# Building a nanobody interface on the KTSC domain-containing protein from Negativicutes

Target, KTSC domain-containing protein: MELIKVTSSNVAAIGYENGIIEVHFHNGWAYQYPNCNQKIFNDFLNAPSKGQFVHQVLKGHNEVRIL

Starting binder, a nanobody: QVQLVESGGGPVEAGGSLRLSCAASGRTSSNLVMAWFRQAPGKEREFLSVLLWSIDLASIADSVKGRFTMSRDPAKITVYLQMNGLKPEDTAVYYCAARRYTFRPTNLVSPGGYDWGQGTQVTVSS

Folding the sequences together gives this model.
């Protein structure tokens, strides 16, 4: 998985591989969000607020905390 | 296999500071993960911090957040653990650990899957 640093108050880095979006937050926590696709990730990359996108779009994807 | 050598441990008074170093050698990859754990006598290894090498992103355990920080020297394959405000309860053997990052759900705070250094003793006196 390739992680990309982003400019966001809450989100430090994001990545996508094989239907899973991974998000690293500035507080040191990280989650994987399964049941995603490339279109959702492209929307995430372009979202004006990465934090709001996580809350509004990604939350509820049976996410797993990895950090 | 990655070989890991910790240094910088020793005795220190409560409230003091230490900086631990860990040099990695051998086969490394772009998805290198380096971490610090500690183990006090009679306890399990406790996760302290992790650094994702390729993007220089560190995560610190809540129990030591604000006191401990993790960093790297990009010119060497070396990570550091800066420990401030040390307390007697921080007395432990401190281990450097390394693994490859995989895309499957991976619990990076669990000891499984890491290669380990020999450890360095930190002893905090009151």
């Amino acid at each position: 998985m390739e992680l990309i640093k982003v400019t966001s108050s809450n989100v430090a880095a994001i990545g996508y591989e094989n239907g899973i979006i991974e998000v690293h937050f500035h507080n040191g926590w990280a989650y994987q969000y399964p049941n995603c696709n490339q279109k959702i990730f492209n929307d995430f990359l372009n979202a004006p607020s990465k934090g709001q996108f996580v809350h509004q779009v990604l939350k509820g994807h049976n996410e797993v905390r990895i950090l | 296999q990655v070989q890991l050598v910790e240094s910088g441990g020793g005795p220190v008074e409560a409230g003091g500071s230490l900086r631990l170093s860990c040099a990695a050698s051998g086969r490394t990859s772009s998805n290198l993960v380096m971490a610090w754990f500690r183990q006090a006598p009679g306890k399990e290894r406790e996760f302290l911090s992790v650094l994702l090498w390729s993007i220089d992103l560190a995560s610190i355990a809540d129990s030591v957040k604000g006191r401990f920080t993790m960093s790297r020297d990009p010119a060497k394959i070396t990570v550091y653990l800066q420990m401030n405000g040390l307390k007697p309860e921080d007395t432990a053997v401190y281990y450097c650990a390394a693994r490859r990052y995989t895309f499957r759900p991976t619990n990076l705070v669990s000891p499984g899957g890491y290669d380990w250094g020999q450890g360095t003793q930190v002893t905090v006196s009151s």

Both chains are numbered sequentially. The structures and binding effects below are computed rather than measured, and however plausible, they remain predictions.

## Trial 1: phenylalanine in place of Ser59, serine in place of Thr106

Once the variant with both mutations was considered, binding to the target was expected to decrease relative to the starting design, which remained the running best. Ser59, in CDR2, had used its side chain to hydrogen-bond the backbone of the target's Gly28. Thr106, in CDR3, had only grazed the target's Ile66. The variant had no reliably modelled placement, so its new contacts could not be read. One possible reason is that phenylalanine's side chain cannot form a hydrogen bond.

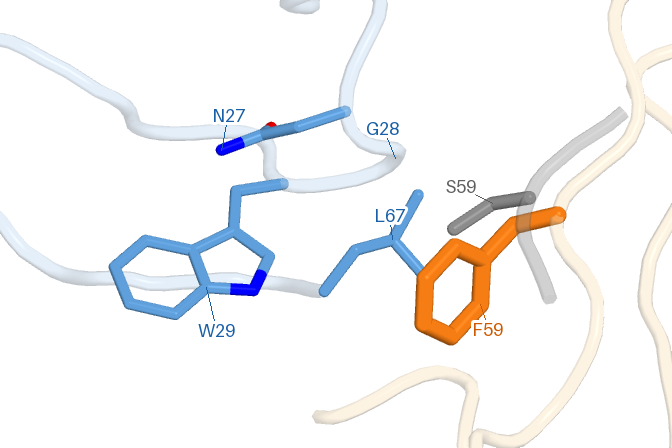
Phenylalanine in place of Ser59, near the target's Asn27, Gly28, Trp29 and Leu67; the old side chain is gray, the new one orange and the target's residues blue. These views use one predicted model apiece and draw its polar contacts as dashes; the discussion ignores those that don't recur across predictions.

## Trial 2: phenylalanine in place of Leu52, tyrosine in place of Phe103, arginine in place of Thr106

Together, these mutations were predicted to make binding much stronger, and the variant became the running best. In CDR2, Leu52 had made only slight contact with the target, whereas Phe52 packed against its Leu3, His24 and Leu67. In CDR3, Tyr103 kept the packing of Phe103 on the target's Met1, Glu17 and Asn18, and added Ile20. It also gained a hydrogen bond to Asn18 and one from its own backbone to Gln32. Arg106 still only grazed Ile66, and Leu57 lost its packing on Ala12. The larger aromatic surface at position 52 probably helped, but the three mutations were not separated.

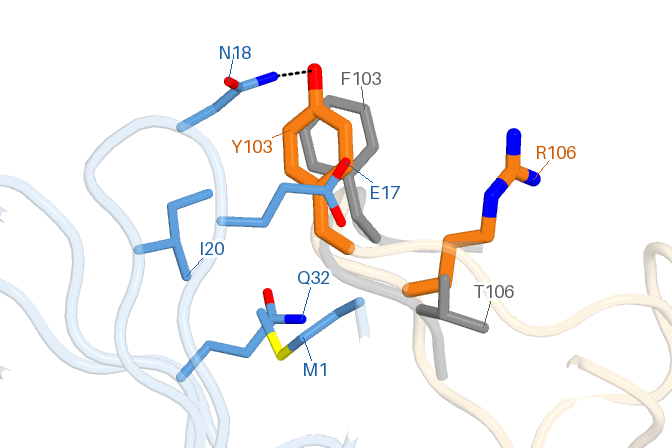
Tyrosine in place of Phe103 and arginine in place of Thr106, with the target's Met1, Glu17, Asn18, Ile20 and Gln32.

## Trial 3: glycine in place of Phe52, tryptophan in place of Tyr101

Introducing this pair into the binder was predicted to decrease its affinity for the target greatly, so the running best stood. Phe52 had packed on the target's Leu3, His24 and Leu67. Tyr101, in CDR3, had packed on Met1, Leu3 and Glu22 and hydrogen-bonded Glu22. No dependable arrangement emerged for the variant. Glycine has no side chain with which to replace phenylalanine's packing, a likely part of the problem, though the tryptophan may have contributed.

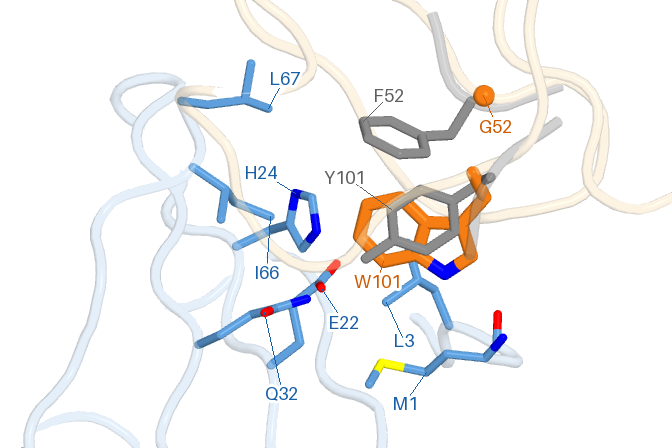
Tryptophan in place of Tyr101 and glycine in place of Phe52, laid onto the earlier design's pose, with the target's Met1, Leu3, Glu22, His24, Gln32, Ile66 and Leu67.

## Trial 4: histidine in place of Tyr101

Looking at this single mutation, the predicted binding verdict was favorable, and histidine was carried forward. Tyr101 had packed on the target's Met1, Leu3 and Glu22 and hydrogen-bonded Glu22. His101 kept the hydrogen bond and the packing on Glu22, gave up packing on Met1 and Leu3, and gained a backbone-to-backbone hydrogen bond with Met1. Histidine may suit this spot because it is smaller than tyrosine yet still polar enough to partner an acidic residue.

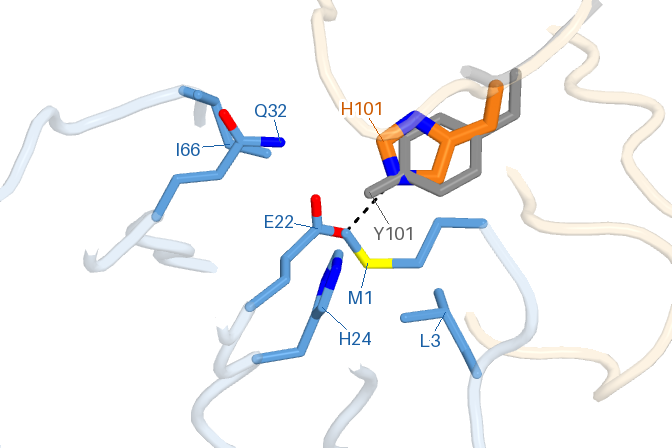
Histidine in place of Tyr101, with the target's Met1, Leu3, Glu22, His24, Gln32 and Ile66.

## Trial 5: tryptophan in place of Tyr103

Once this mutation was considered, binding was expected to stay about level with the running best, which was left unchanged. Trp103 kept the packing on the target's Glu17, Asn18 and Ile20, but lost both the hydrogen bond to Asn18 and the backbone hydrogen bond to Gln32. Tryptophan's broad aromatic surface may have offset those losses.

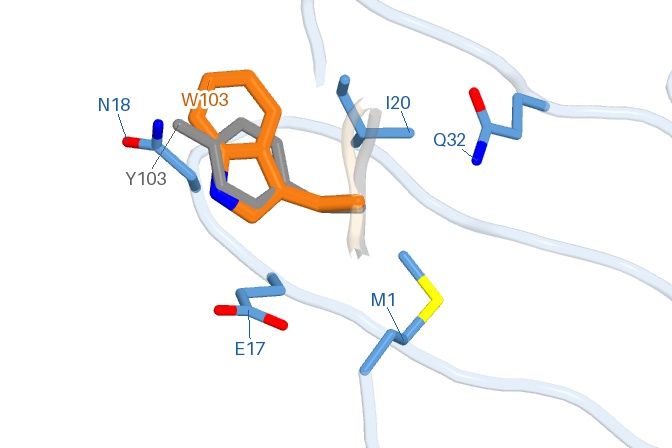
Tryptophan in place of Tyr103, with the target's Met1, Glu17, Asn18, Ile20 and Gln32.

## Trial 6: arginine in place of Asn31, tyrosine in place of Val50, proline in place of Asn107

This trio was predicted to make binding much weaker, and it was set aside. Val50, in CDR2, had packed on the target's Leu67, while Asn31 in CDR1 and Asn107 in CDR3 had made only marginal contact with Met1 and Ile66, respectively. The variant's placement was too uncertain to interpret. Tyrosine is much bulkier than valine and may have crowded position 50, but the trial could not separate the three effects.

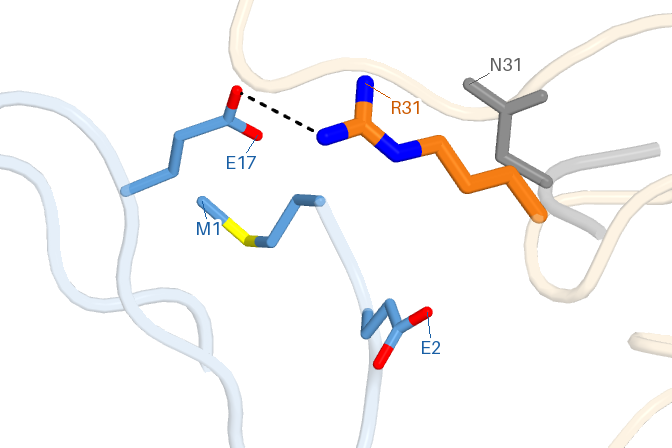
Arginine in place of Asn31, with the target's Met1, Glu2 and Glu17.

## Trial 7: arginine in place of Phe52, tryptophan in place of Tyr103, serine in place of Leu108

Introducing these three mutations was predicted to decrease affinity for the target greatly, and the running best was retained. Phe52 had packed on the target's Leu3, His24 and Leu67. Leu108, in CDR3, had packed on Leu67 and shared a backbone-to-backbone hydrogen bond with Ile66. The variant gave no trustworthy pose. Since tryptophan at 103 had been neutral alone, suspicion falls on the other two, perhaps especially on placing a charged arginine against greasy Leu3 and Leu67.

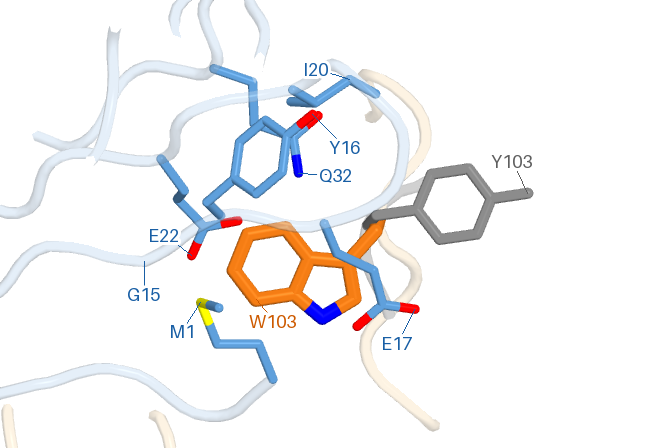
Tryptophan in place of Tyr103, with the target's Met1, Gly15, Tyr16, Glu17, Ile20, Glu22 and Gln32.

## Trial 8: lysine in place of Leu57, glutamine in place of Pro105, phenylalanine in place of Leu108

Looking at this combination, the predicted binding verdict was strongly unfavorable, and nothing was carried forward. In CDR2, Leu57 had packed on the target's His24. Lys57 instead packed on Ala12 and His26, and its side chain hydrogen-bonded the backbones of Phe25 and His26. In CDR3, Gln105 lost most of Pro105's contact with Gln32, while Phe108 packed on Ile66 but lost both the backbone hydrogen bond there and the packing on Leu67. The binder's Lys65 also lost its hydrogen bond to the backbone of Asn27. The new hydrogen bonds evidently did not compensate, perhaps because a charged lysine is costly to bury.

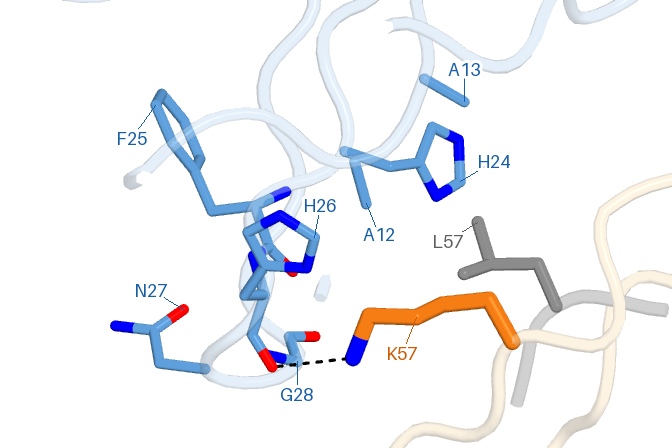
Lysine in place of Leu57, with the target's Ala12, Ala13, His24, Phe25, His26, Asn27 and Gly28.

## Trial 9: tryptophan in place of Tyr103, isoleucine in place of Asn107, lysine in place of Leu108

Once these CDR3 mutations were considered together, binding was expected to increase relative to the running best, and all three were kept. Trp103 preserved the packing on the target's Glu17, Asn18 and Ile20 and the backbone hydrogen bond to Gln32, losing only the bond to Asn18. Ile107 now packed on Leu67, where Asn107 had only brushed Ile66. Lys108 still packed on Leu67 but lost the backbone hydrogen bond with Ile66. Greasy isoleucine beside Leu67 is a plausible source of the gain, though it was not tested alone.

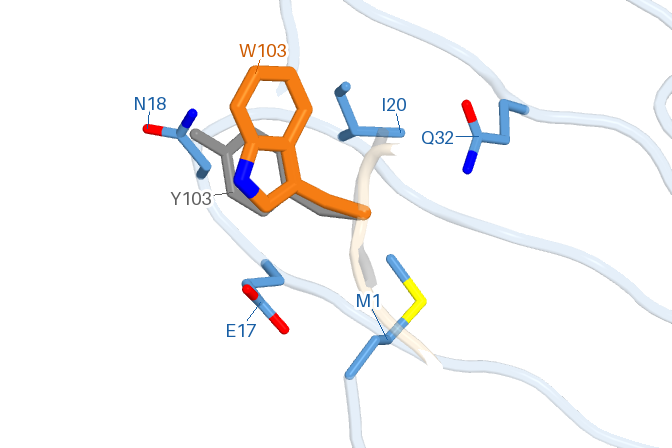
Tryptophan in place of Tyr103, with the target's Met1, Glu17, Asn18, Ile20 and Gln32.

## Trial 10: tyrosine in place of His101, phenylalanine in place of Trp103

This pair was predicted to make binding weaker, so the running best held. Tyr101 kept the hydrogen bond to the target's Glu22 but lost the backbone bond with Met1. Phe103 packed on Met1, Glu17 and Ile20, without the backbone bond to Gln32. The whole pose shifted, costing Val50 and Phe52 their packing on Leu67. That lost greasy contact may explain the decline, but the two mutations cannot be told apart.

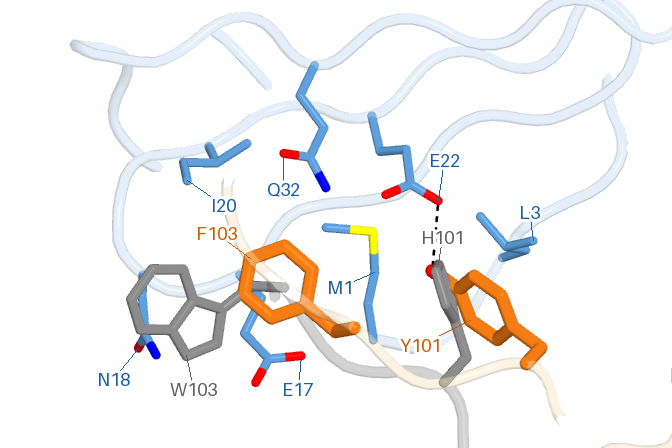
Phenylalanine in place of Trp103 and tyrosine in place of His101, with the target's Met1, Leu3, Glu17, Asn18, Ile20, Glu22 and Gln32.

## Trial 11: leucine in place of Phe52, phenylalanine in place of Trp103, asparagine in place of Ile107

Introducing these mutations was predicted to decrease affinity for the target greatly, and they were dropped. Before the change, Phe52 had packed on the target's Leu3, His24 and Leu67, Trp103 on Glu17, Asn18 and Ile20, and Ile107 on Leu67. Afterward, no pose was clear enough to read. All three replacements offered a smaller or more polar surface, which may have weakened the packing.

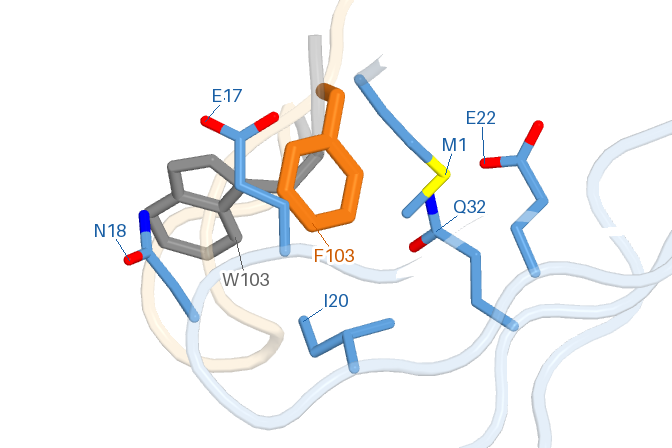
Phenylalanine in place of Trp103, with the target's Met1, Glu17, Asn18, Ile20, Glu22 and Gln32.

## Trial 12: lysine in place of Trp103

Looking at this lone mutation, the predicted binding verdict was strongly unfavorable, and tryptophan stayed. Trp103's packing and its backbone hydrogen bond to the target's Gln32 vanished, leaving Lys103 only faint contact with Met1 and Glu17. The pose shifted, and Pro105 and Ile107 lost their packing too. Lysine lacks an aromatic surface, and its charge opposite Glu17 apparently could not make up for that.

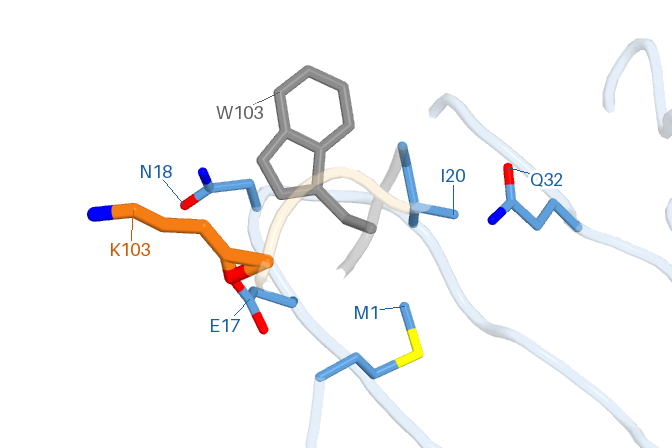
Lysine in place of Trp103, with the target's Met1, Glu17, Asn18, Ile20 and Gln32.

## Trial 13: valine in place of Ile55, threonine in place of Pro105

Once this pair was considered, binding was expected to increase relative to the running best, and both mutations were adopted. In CDR2, Val55 kept Ile55's packing on the target's Leu3 and Lys5 and added Ile4 and Ala13. Thr105 gave up Pro105's packing on Gln32 and Ile66 without settling into a lasting contact. Elsewhere, Trp103 gained a backbone hydrogen bond to Glu17, while His101 lost packing on Met1 and Leu3. Valine's compact, greasy side chain may fit well here, but the share owed to threonine is unknown.

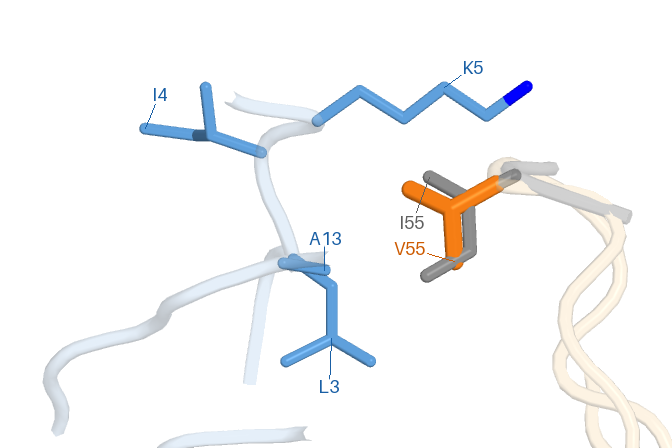
Valine in place of Ile55, with the target's Leu3, Ile4, Lys5 and Ala13.

## Trial 14: isoleucine in place of Val55, tyrosine in place of His101, phenylalanine in place of Trp103

These three mutations were predicted to make binding much weaker, and the running best survived. Ile55 lost packing on the target's Ile4 and Ala13 but gained a backbone hydrogen bond to Lys5. Tyr101 kept its hydrogen bond to Glu22 and lost the backbone bond with Met1. Phe103 touched more residues than Trp103 had, yet lost the backbone bond to Glu17. The binder's Asp62 even gained a salt bridge with the target's Arg65. The contacts alone do not explain so large a drop.

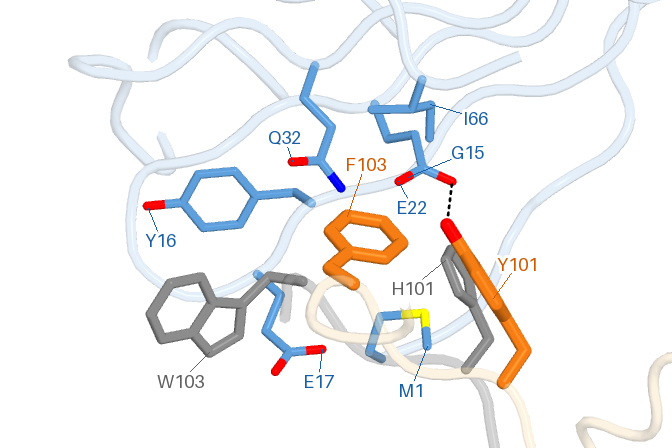
Phenylalanine in place of Trp103 and tyrosine in place of His101, with the target's Met1, Gly15, Tyr16, Glu17, Glu22, Gln32 and Ile66.

## Trial 15: tyrosine in place of Leu57, histidine in place of Ser59

Introducing this CDR2 pair was predicted to decrease affinity for the target, and neither mutation was retained. Tyr57 kept the packing on the target's Ala12 and His24 and added a side-chain hydrogen bond to the backbone of Phe25. His59 reproduced all of Ser59's contacts with Gly28 and Leu67. The visible losses lay nearby: Phe47 came off Leu67, and Val55 came off Ala13. The bulkier side chains may have disturbed these neighbors.

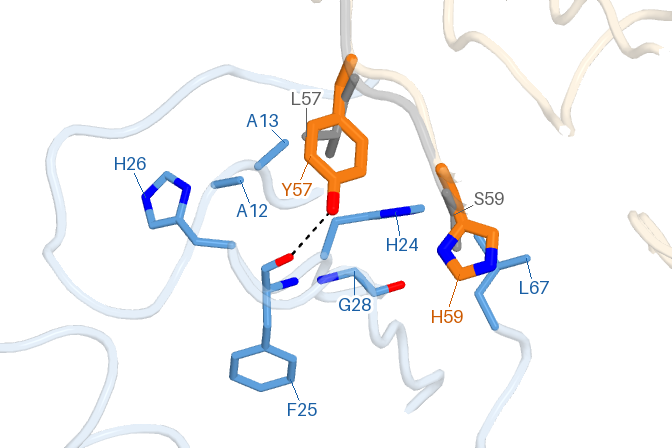
Tyrosine in place of Leu57 and histidine in place of Ser59, with the target's Ala12, Ala13, His24, Phe25, His26, Gly28 and Leu67.

## Trial 16: threonine in place of Leu57, proline in place of Ala58

Looking at this pair, the predicted binding verdict was strongly unfavorable, and the running best was unchanged. Thr57 lost Leu57's packing on the target's Ala12 and His24, while position 58 only skimmed Gly28 before and after. Phe47 lost Leu67, and Val55 lost Ile4 and Lys5. A new side-chain hydrogen bond from Ser54 to the backbone of Leu3 did not rescue the design. Threonine is smaller and more polar than leucine, which may account for the lost packing, but proline's part is unresolved.

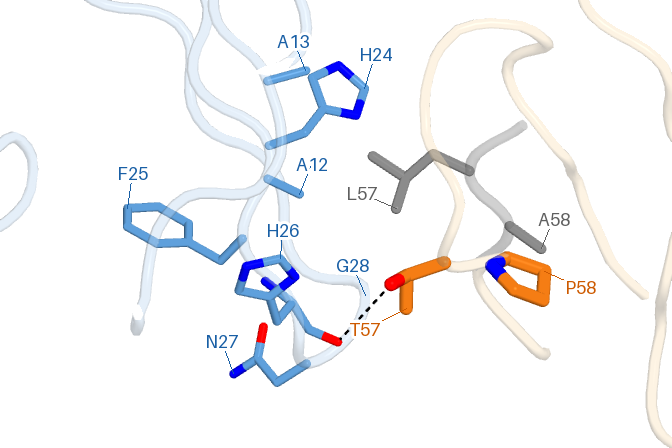
Threonine in place of Leu57 and proline in place of Ala58, with the target's Ala12, Ala13, His24, Phe25, His26, Asn27 and Gly28.

## The best design

The overall best was the variant from trial 13, predicted to bind far better than the starting design.

Final binder: QVQLVESGGGPVEAGGSLRLSCAASGRTSSNLVMAWFRQAPGKEREFLSVLFWSVDLASIADSVKGRFTMSRDPAKITVYLQMNGLKPEDTAVYYCAARRHTWRTRIKVSPGGYDWGQGTQVTVSS

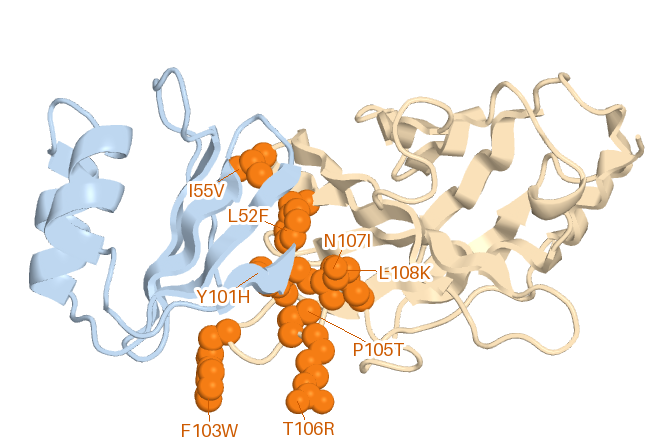
The whole final complex, with the target pale blue, the binder pale orange and the side chains that differ from the start shown as orange spheres.

## What this target wants from a binder

The predictions favor a greasy CDR2 surface over the target's Leu3, Ala12, His24 and Leu67. Phenylalanine at 52, a compact valine at 55 and leucine at 57 served that role, with Val50 also on Leu67. Polar, charged or missing side chains at 52 and 57 fared badly, though always alongside other mutations. Ser59 is worth keeping for its hydrogen bond to Gly28's backbone.

In CDR3, histidine at 101 has the clearest support: it improved on tyrosine by itself, beside Glu22 and Met1. Position 103 calls for a broad aromatic side chain over Glu17, Asn18 and Ile20. Tyrosine and tryptophan were equivalent when swapped directly, while lysine alone was very damaging. Isoleucine at 107 and lysine at 108 both reached Leu67, but arrived together, so their separate worth is unknown. The gains seen with arginine at 106 and threonine at 105 also came in combinations, and neither residue made a firm contact.

The main things to avoid are charge in the greasy patches and added bulk at 50, 57 and 59, with the caution that most of this evidence comes from combined mutations. New hydrogen bonds did not reliably repay lost packing.